# Reading an antibody interface with a CPCC domain

An arginine projects from a helix of our target, a cysteine-rich CPCC domain-containing protein from Streptomycetaceae, and meets both chains of an antibody Fv. Every structure and outcome here is a model's prediction, not an experimental result.

Target: MTTYPCPNPACDGRRRTGQYLCWDCWDALPAPARTQLSRRDPAARARLQLLYRQLQAGVPPQRIQIEPIGA

Starting Fv: VH: QVQLVQSGAEVKKPGSSVKVSCKASGYTISDYATEWVRQAPGQGLEWMGIIFRELGTTDYNQRFKGRVTITADESTSTAYMELSSLRSEDTAVYYCARDNGGGLFPLELWGQGTLVTVSS VL: DIVMTQTPLSLSVTPGQPASISCRSSQSLSAKYGLTPLHWYLQKPGQSPQLLIYEVSNRASGVPDRFSGSGSGTDFTLKISRVEAEDVGVYYCMQSLLDPPTFGQGTKLEIK

Computed backbone of the complex, before any changes:
């Protein structure tokens, strides 16, 4: 009862509360992107926005790029 | 229709607490982030914090951390902001707002505001 | 915190004339891949703020095309090509690149 659709529109998987993506989509991300998305600092929400916008634009998880933002 | 309806104006004494409600109509409150912004009389806007149950997020502007508690009740589709240890400088209109449909920004839908007056 | 500075703080405009409001951030809001989370809100007299422009130049639903936004880095501009009576209020820019999101101090637009 605590799962949600994966935000990747090409994915029918589900994620648990607090996860940005389902496990398959998360594992598919390039390691630099996972590193940036795992940071907990003032830019964390902006990085998440970058992730979701690329997914909504049809960028597959393997090609997602998350730049370093802020500290 | 999609809207946020807030509880009515309150007059409080210094040192007390206030809890403002924000009821979501036309959508499920836990599907979106709900954020709180205040505006002191004649002043600009100040972000207070956010709740987004889907991501397990509850974060506060550090200037308020320790005095602000933001919660939500999915069964009533209502978010709450509680501000404790009130001071006269906390007199303001308090707004709840929602993001643009799954993103965390911008704040697309706003409640009507709740005036909280803190006076002796 | 990122400081947002608006100029002018007050503006009186004859109906039908253009208006321009500047917003400057204390650090760059531009990120790779097109993310520049700078937004504009209008608070009409006695009302809640309402979203006008998001991410520099995108008009929110229902916002007339006489409103336009531009800018990059630290310098951003909101333009109203022909001011109408319904445009009266206080305009705020807001950044959401770094938490806490912060607002400019506001620009009050009045009709002459």
């Amino acid at each position: 009862m605590t799962t949600y659709p994966c935000p990747n529109p090409a994915c029918d998987g589900r994620r648990r509360t607090g996860q940005y993506l389902c496990w398959d989509c998360w594992d598919a991300l390039p390691a630099p992107a996972r590193t940036q998305l795992s940071r907990r600092d003032p830019a964390a929400r902006a990085r998440l926005q970058l992730l979701y916008r690329q997914l909504q634009a049809g960028v597959p998880p393997q090609r997602i790029q998350i730049e370093p933002i802020g500290a | 229709q999609v809207q946020l309806v807030q509880s009515g104006a309150e007059v409080k004494k210094p040192g007390s607490s206030v809890k403002v409600s924000c009821k979501a109509s036309g959508y499920t409150i836990s599907d979106y982030a709900t954020e709180w912004v205040r505006q002191a009389p004649g002043q600009g806007l100040e972000w207070m914090g956010i709740i987004f149950r889907e991501l397990g997020t509850t974060d506060y502007n550090q200037r308020f951390k320790g005095r602000v508690t933001i919660t939500a009740d999915e069964s009533t589709s209502t978010a709450y902001m509680e501000l404790s240890s009130l001071r006269s400088e906390d007199t303001a209109v308090y707004y709840c707002a929602r993001d643009n449909g799954g993103g965390l920004f911008p704040l697309e839908l706003w409640g009507q505001g709740t005036l909280v007056t803190v006076s002796s | 915190d990122i400081v947002m500075t608006q100029t002018p703080l007050s503006l009186s405009v004859t109906p039908g004339q253009p208006a321009s409001i500047s917003c400057r951030s204390s650090q760059s809001l531009s990120a790779k891949y097109g993310l520049t989370p700078l937004h504009w809100y209008l608070q009409k007299p006695g009302q809640s703020p309402q979203l006008l422009i998001y991410e520099v130049s995108n008009r929110a639903s229902g916002v007339p095309d006489r409103f336009s936004g531009s800018g990059s880095g630290t310098d951003f501009t909101l333009k109203i090509s022909r001011v109408e009576a319904e445009d009266v209020g206080v305009y705020y820019c807001m950044q959401s690149l770094l938490d806490p999101p912060t607002f400019g101090q506001g620009t009050k637009l009045e009709i002459k």

Numbering is sequential along each chain. Binder residues are labelled heavy or light, and all others belong to the target.

That arginine, R45, starts in salt bridges with heavy E35 and light D99. CDR-L1 lies along the helix from A46 to R53, while CDR-H2 reaches Y4, R15 and G18. Each step modifies the current lead, initially the starting Fv.

## 1. Heavy L55Y, heavy L104D, light Y33F

For this variant, the interface is predicted to bind about as well, so the current lead stays. The pose shifts: heavy Y55 meets Y4, heavy D104 pairs with target R53, and light F33, lacking the hydroxyl, trades a hydrogen bond to Q65 for packing against L50 and Q54. Heavy E54 loses its salt bridge to R15, so gains and losses may cancel.

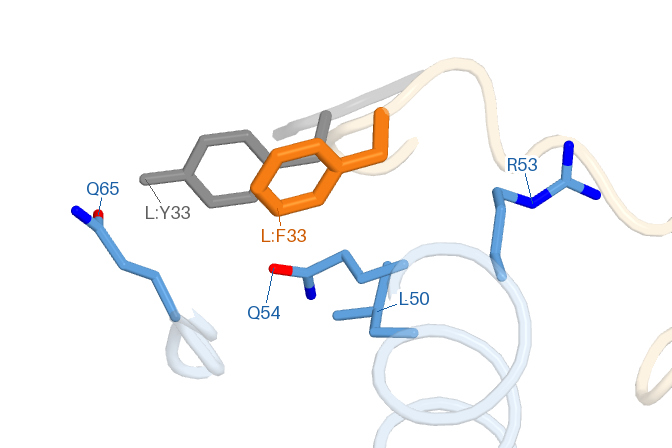
Light Y33F near target L50, R53, Q54 and Q65, with the old side chain gray, the new one orange and target residues blue. Here and below, any dashes link polar atoms that lie close in one sampled model; some don't hold up in repeat predictions, and the text doesn't count them.

## 2. Heavy L104Y, light K32H, light D99W

Against the current lead, this set is predicted to be far worse and is dropped. No reliable pose emerges, so we can reason only from the old contacts. Light K32 holds E67, and light D99 engages P42 and R45. Tryptophan cannot replace that salt bridge to R45, which is one plausible cost.

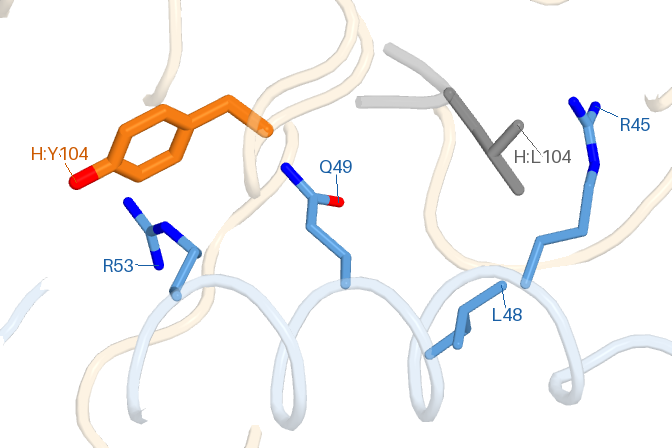
Heavy L104Y laid onto the earlier pose, near target R45, L48, Q49 and R53.

## 3. Heavy G101I, light A31L

Upon these substitutions, the complex is predicted to form more readily, and both carry forward. In CDR-L1, light A31 only grazes E67, whereas leucine reaches A46, L50 and I69. Covering this nonpolar patch is the likeliest benefit. Heavy position 101 makes no lasting target contact either way, though it could influence the shape of CDR-H3.

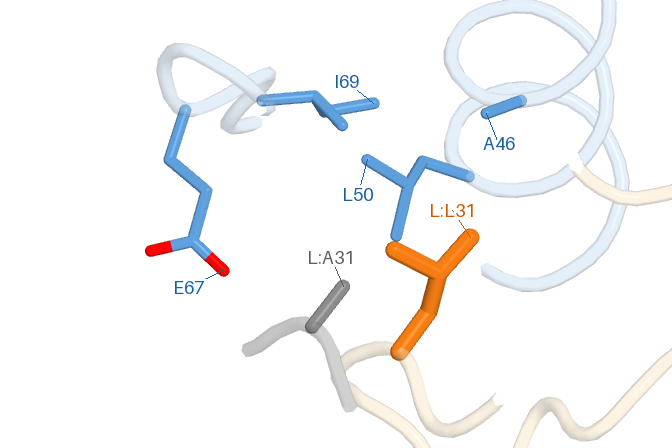
Light A31L beside target A46, L50, E67 and I69.

## 4. Heavy E35D, light G34Q, light P37S

Following these substitutions, predicted binding is severely impaired, and the current lead stands. The variant cannot be placed with confidence. A shorter acid at heavy 35 may struggle to reach R45. Replacing the glycine near target R53 and the proline against Q49 could also reshape CDR-L1.

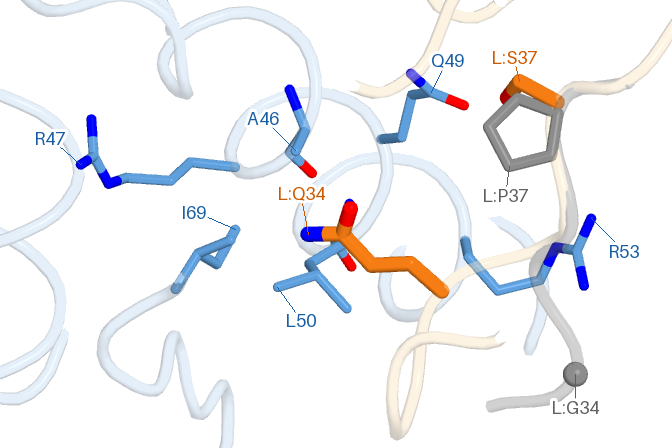
Light G34Q and P37S laid onto the earlier pose, near target A46, Q49, L50 and R53.

## 5. Light Y33F, light P37L, light P101L

The model suggests that these substitutions raise affinity, and all join the current lead. Light F33 keeps the backbone hydrogen bond to target R53 and rests against Q54 and Q65. Light L37 contacts A46 where proline met Q49, and light L101 stays against R45.

In CDR-H3, heavy D99 gains a salt bridge to R45, and heavy G103 a backbone hydrogen bond to Q49. Removing prolines may let the loops settle differently, but no substitution is tested alone.

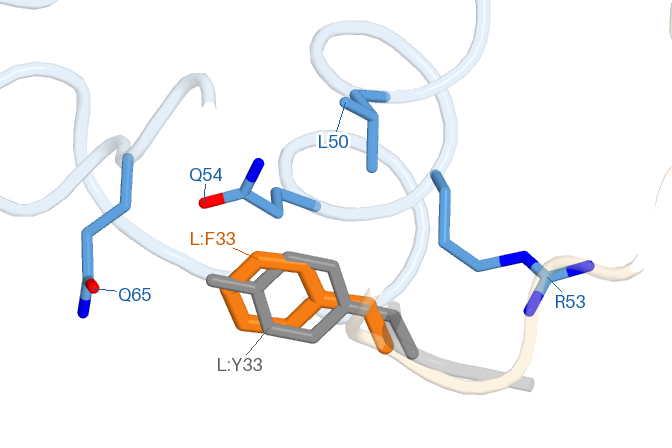
Light Y33F among target L50, R53, Q54 and Q65.

## 6. Heavy R53H, light F33N

For this variant, the interface is predicted to bind far worse, and it is discarded. Heavy position 53 only brushes T17 with either side chain. Light N33 gives up the ring's packing on Q54 and Q65, and its backbone hydrogen bond moves from target R53 to E67. Light G34 also releases target R53, suggesting that the ring helps seat the loop.

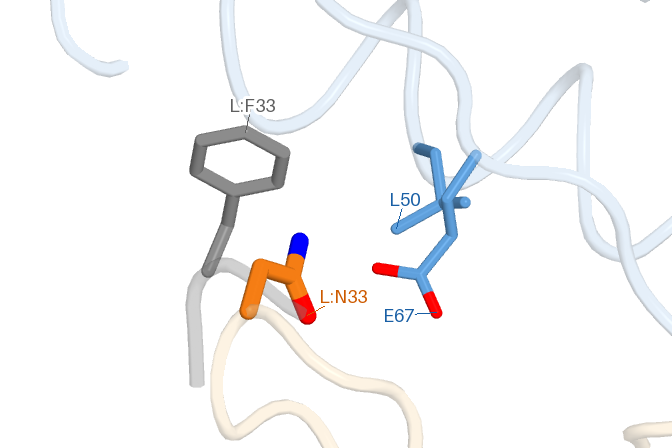
Light F33N near target L50 and E67, with the old binder laid onto the new pose.

## 7. Heavy L55H, light L98T

Relative to the current lead, predicted binding is much weaker, so neither is kept. Heavy H55 loses leucine's contact with Y20, and neighbouring heavy E54 loses its backbone bond to G18. The smaller light T98 scarcely reaches P42 and A43. New contacts with Y4 and R40 apparently do not compensate.

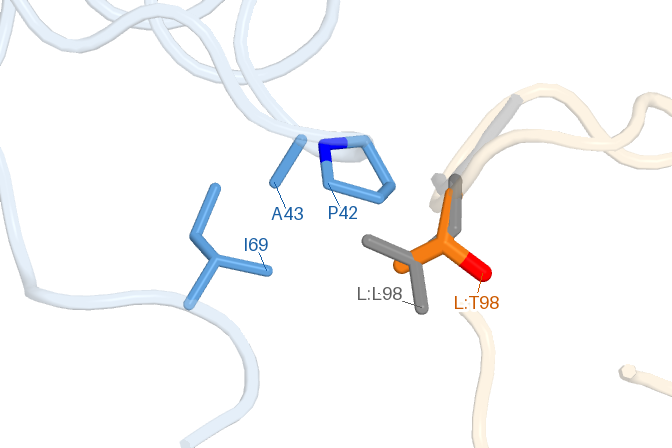
Light L98T beside target P42, A43 and I69.

## 8. Heavy L55T, light K32Y

Upon these substitutions, the complex is expected to form far less readily, and both are rejected. The Fv adopts a different pose. Light Y32 lies against R45, L48 and Q49 instead of E67, while heavy T55 leaves Y20 for target A31 and T35. These new contacts seem a poor exchange for the original arrangement.

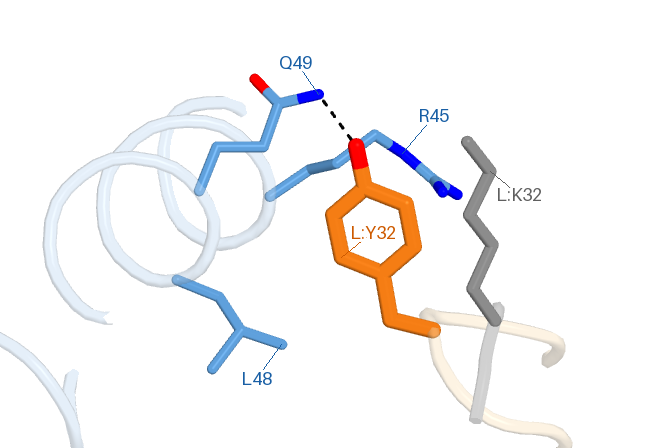
Light K32Y near target R45, L48 and Q49, with the old binder laid onto the new pose.

## 9. Light D99P, light L101V

Following these CDR-L3 substitutions, modelled binding falls sharply, and the current lead remains. Light P99 still touches P42, but has neither a charge nor a backbone NH. The salt bridge to R45 and the backbone bond to P42 both disappear. The shorter light V101 hardly reaches R45, so both changes probably loosen the arginine's pocket.

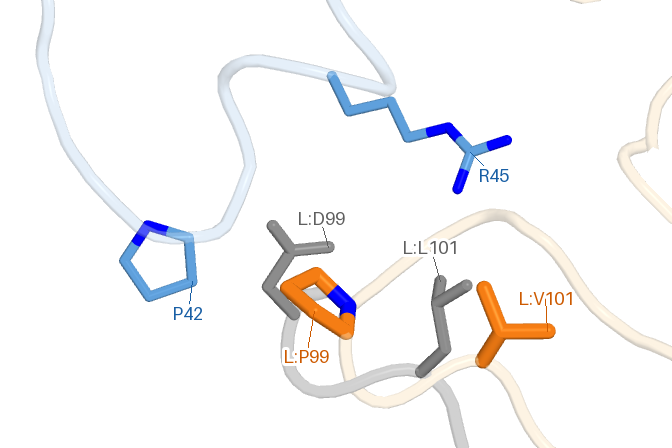
Light D99P and L101V with target P42 and R45.

## 10. Heavy R53Y, heavy L55T, heavy G102E

The model puts affinity lower than before, and the set is dropped. Heavy Y53 finds no stable partner, and heavy E102, like glycine, merely skims Y52. Heavy T55 loses the packing against Y20, and heavy E54 its backbone bond to G18. A looser CDR-H2 is a reasonable explanation.

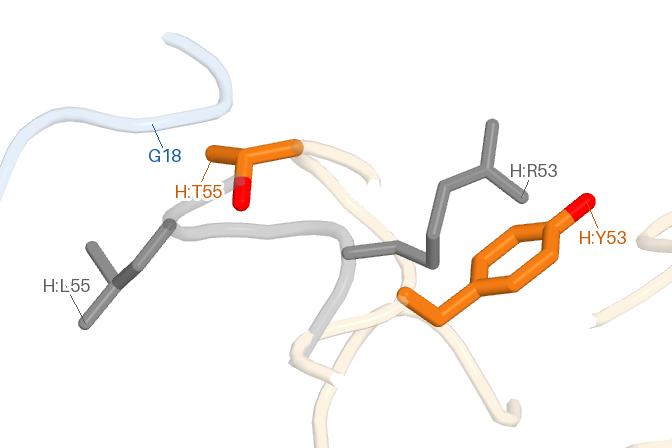
Heavy L55T and R53Y near target G18, with the old binder laid onto the new pose.

## 11. Heavy L55Y, heavy G102L, light L35Q

For this variant, the computed interface binds far worse, so nothing carries forward. Heavy L102 reaches Q56, but heavy Y55 loses Y20. Light L35 spans Q49, L50 and target R53, whereas polar glutamine retains only the last. The backbone bonds from light F33 and light G34 to that arginine also vanish, hinting that leucine helps position CDR-L1.

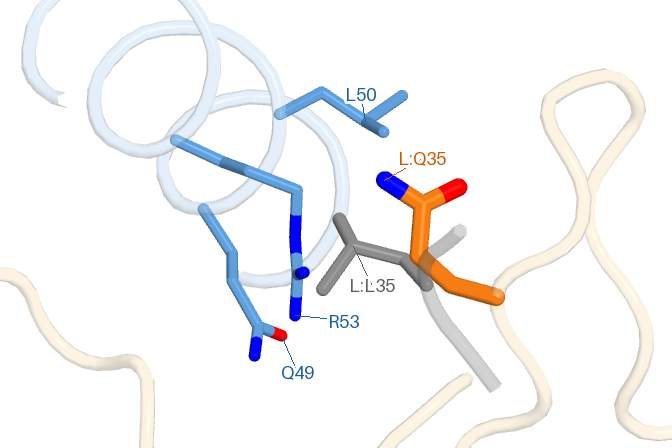
Light L35Q beside target Q49, L50 and R53.

## 12. Heavy D99E, light L35D

Compared with the current lead, this pair is predicted to be much worse and is set aside. Heavy E99 preserves the salt bridge to R45. Light D35 gains one to target R53 but sacrifices leucine's packing, and light F33 shifts toward E67. A charge pair seems unable to replace nonpolar cover on this helix.

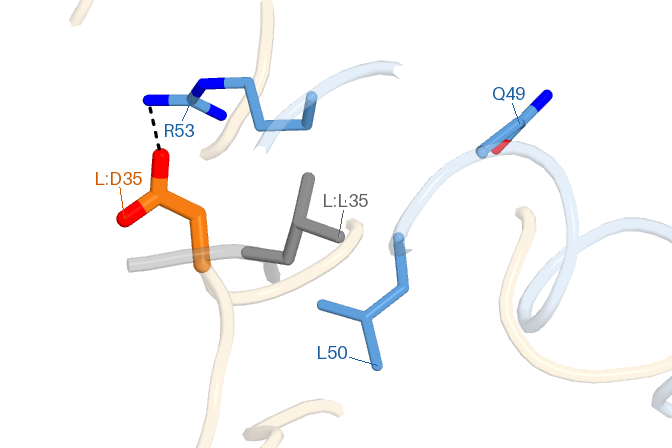
Light L35D beside target Q49, L50 and R53.

## 13. Heavy D99N, light F33V, light L37I

Upon these substitutions, the modelled complex forms far less readily, and none is kept. Neutral heavy N99 loses the salt bridge to R45. Light V33 leaves Q54 and Q65 and makes a backbone bond to E67, while light I37, branched nearer its backbone, only grazes A46. Any of these losses could contribute.

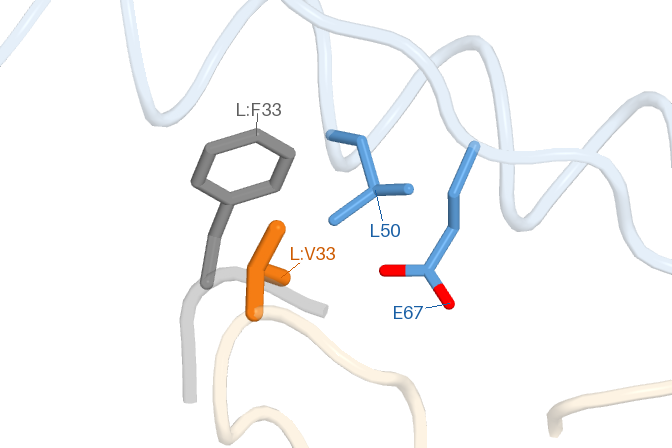
Light F33V near target L50 and E67, with the old binder laid onto the new pose.

## 14. Light L35Y, light L101D

Following these substitutions, the complex shows impaired predicted binding, and the current lead holds. The bulkier light Y35 reaches Q54 but leaves Q49, and light F33 loses its backbone bond to target R53. Light D101 replaces packing on R45 with a salt bridge, just as heavy D99 loses its own. The extra acid may simply compete for the arginine.

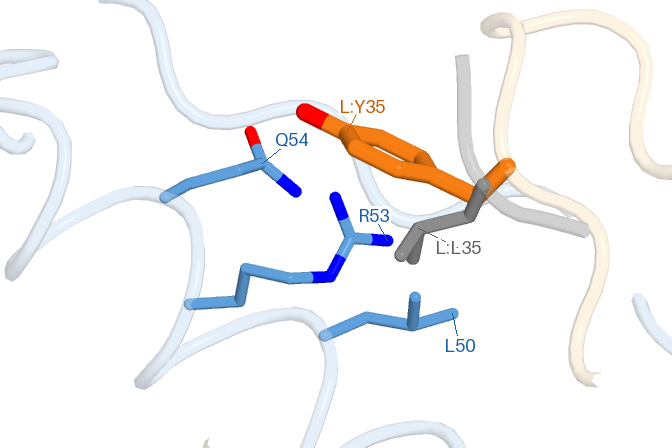
Light L35Y near target L50, R53 and Q54, with the old binder laid onto the new pose.

## 15. Heavy E54M, light L98T

The model leaves affinity roughly where it was, so the current lead is unchanged. Heavy M54 loses the salt bridge to R15 but keeps the packing on Y4 and R15 and the backbone bond to G18. Shape may matter more than charge here. Light T98 maintains contact with P42 and A43, unlike in step 7.

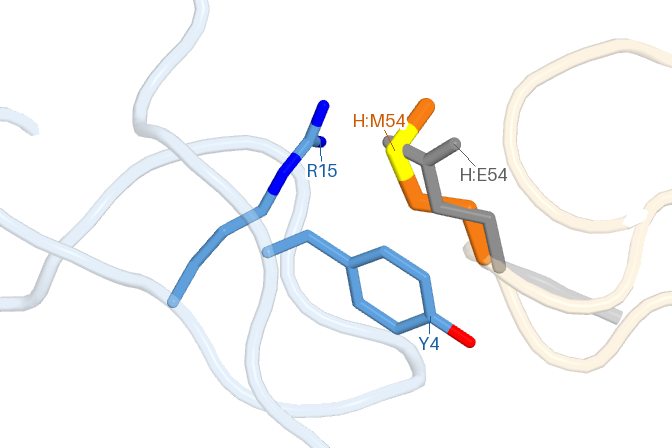
Heavy E54M with target Y4 and R15.

## 16. Light F33Y, light L98T

For this variant, the interface is expected to bind far worse, and it is rejected. Light T98 still meets P42 and A43. Light Y33 retains target R53 and Q54, exchanging packing on Q65 for a hydrogen bond. The contacts do not explain so large a drop. Step 15 tolerates light T98, so suspicion falls on the added hydroxyl or on the combination.

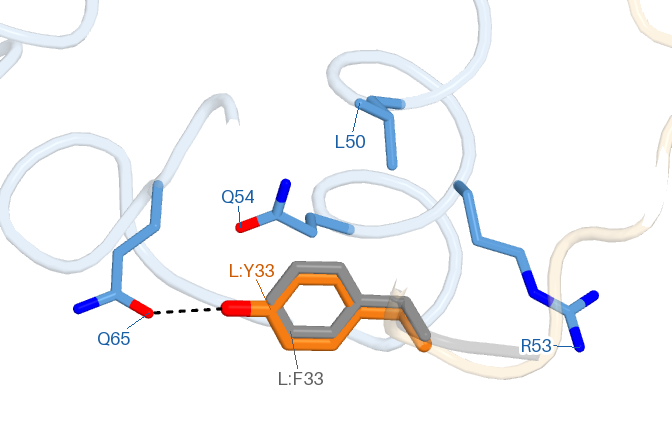
Light F33Y among target L50, R53, Q54 and Q65.

## 17. Heavy R53L, heavy G102I

Against the current lead, predicted binding is better, and both are adopted. Heavy I102 packs against Y52, which glycine hardly reaches. At Q49, packing by heavy L104 replaces the backbone bond from heavy G103. Heavy L53, like the arginine before it, only skims T17. Nonpolar contact with the Y52 ring is a plausible gain, though removing a positive charge may also help.

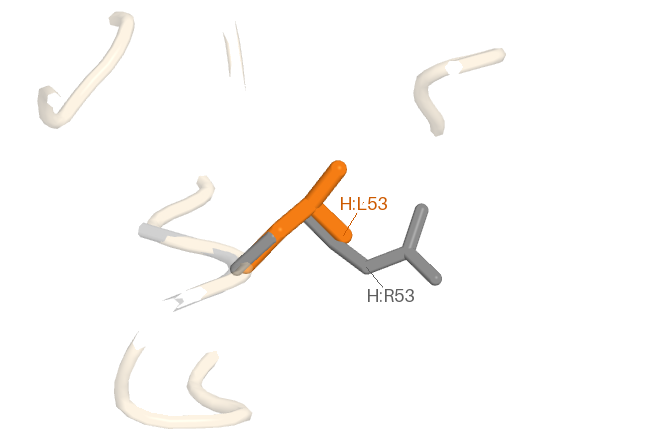
Heavy R53L, with no target residue close enough to be drawn.

## 18. Heavy I102D, light L31M

Upon these substitutions, the complex is predicted to form less readily, and neither is retained. Charged heavy D102 largely loses Y52, and heavy L104 comes away from Q49. Light M31 keeps L50 and I69 while exchanging E67 for A46. Since that patch stays covered, the loss at Y52 seems the likelier cause.

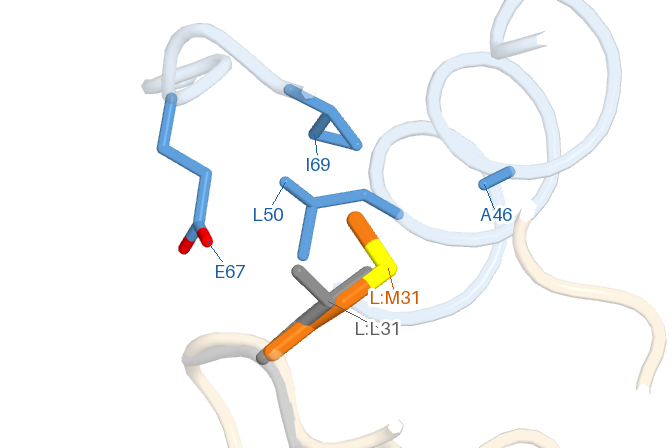
Light L31M beside target A46, L50, E67 and I69.

## The final design and what the target wants

The best design is that of step 17, predicted to bind far better than the start, with a confidently modelled interface. It carries heavy R53L, G101I and G102I, and light A31L, Y33F, P37L and P101L.

Final Fv: VH: QVQLVQSGAEVKKPGSSVKVSCKASGYTISDYATEWVRQAPGQGLEWMGIIFLELGTTDYNQRFKGRVTITADESTSTAYMELSSLRSEDTAVYYCARDNIIGLFPLELWGQGTLVTVSS VL: DIVMTQTPLSLSVTPGQPASISCRSSQSLSLKFGLTLLHWYLQKPGQSPQLLIYEVSNRASGVPDRFSGSGSGTDFTLKISRVEAEDVGVYYCMQSLLDPLTFGQGTKLEIK

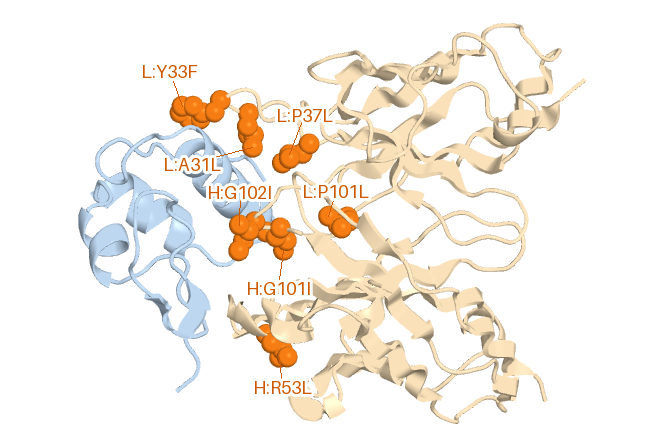
The final complex, with the target pale blue, the binder pale orange and side chains that differ from the start as orange spheres.

Because substitutions come in groups, preferences at single positions remain inferences. Around R45, the predictions favor acids at heavy 35, heavy 99 and light 99, with leucine at light 101 alongside.

Along the helix, they favor a nonpolar CDR-L1: leucines at light 31, 35 and 37 covering A46, Q49, L50 and nearby I69, and phenylalanine at light 33 against Q54 and Q65. Target R53 is held by backbone bonds from light F33 and light G34 and a salt bridge from light E55, while light K32 holds E67. On the heavy chain, they favor isoleucine at 102 against Y52, leucine at 55 against Y20, and a long side chain at 54, not necessarily charged, against Y4 and R15.

The predictions argue against polar residues at light 35, small residues at light 33, replacing heavy L55, and removing the acids around R45. They also give no reason to trade close nonpolar packing for a new salt bridge.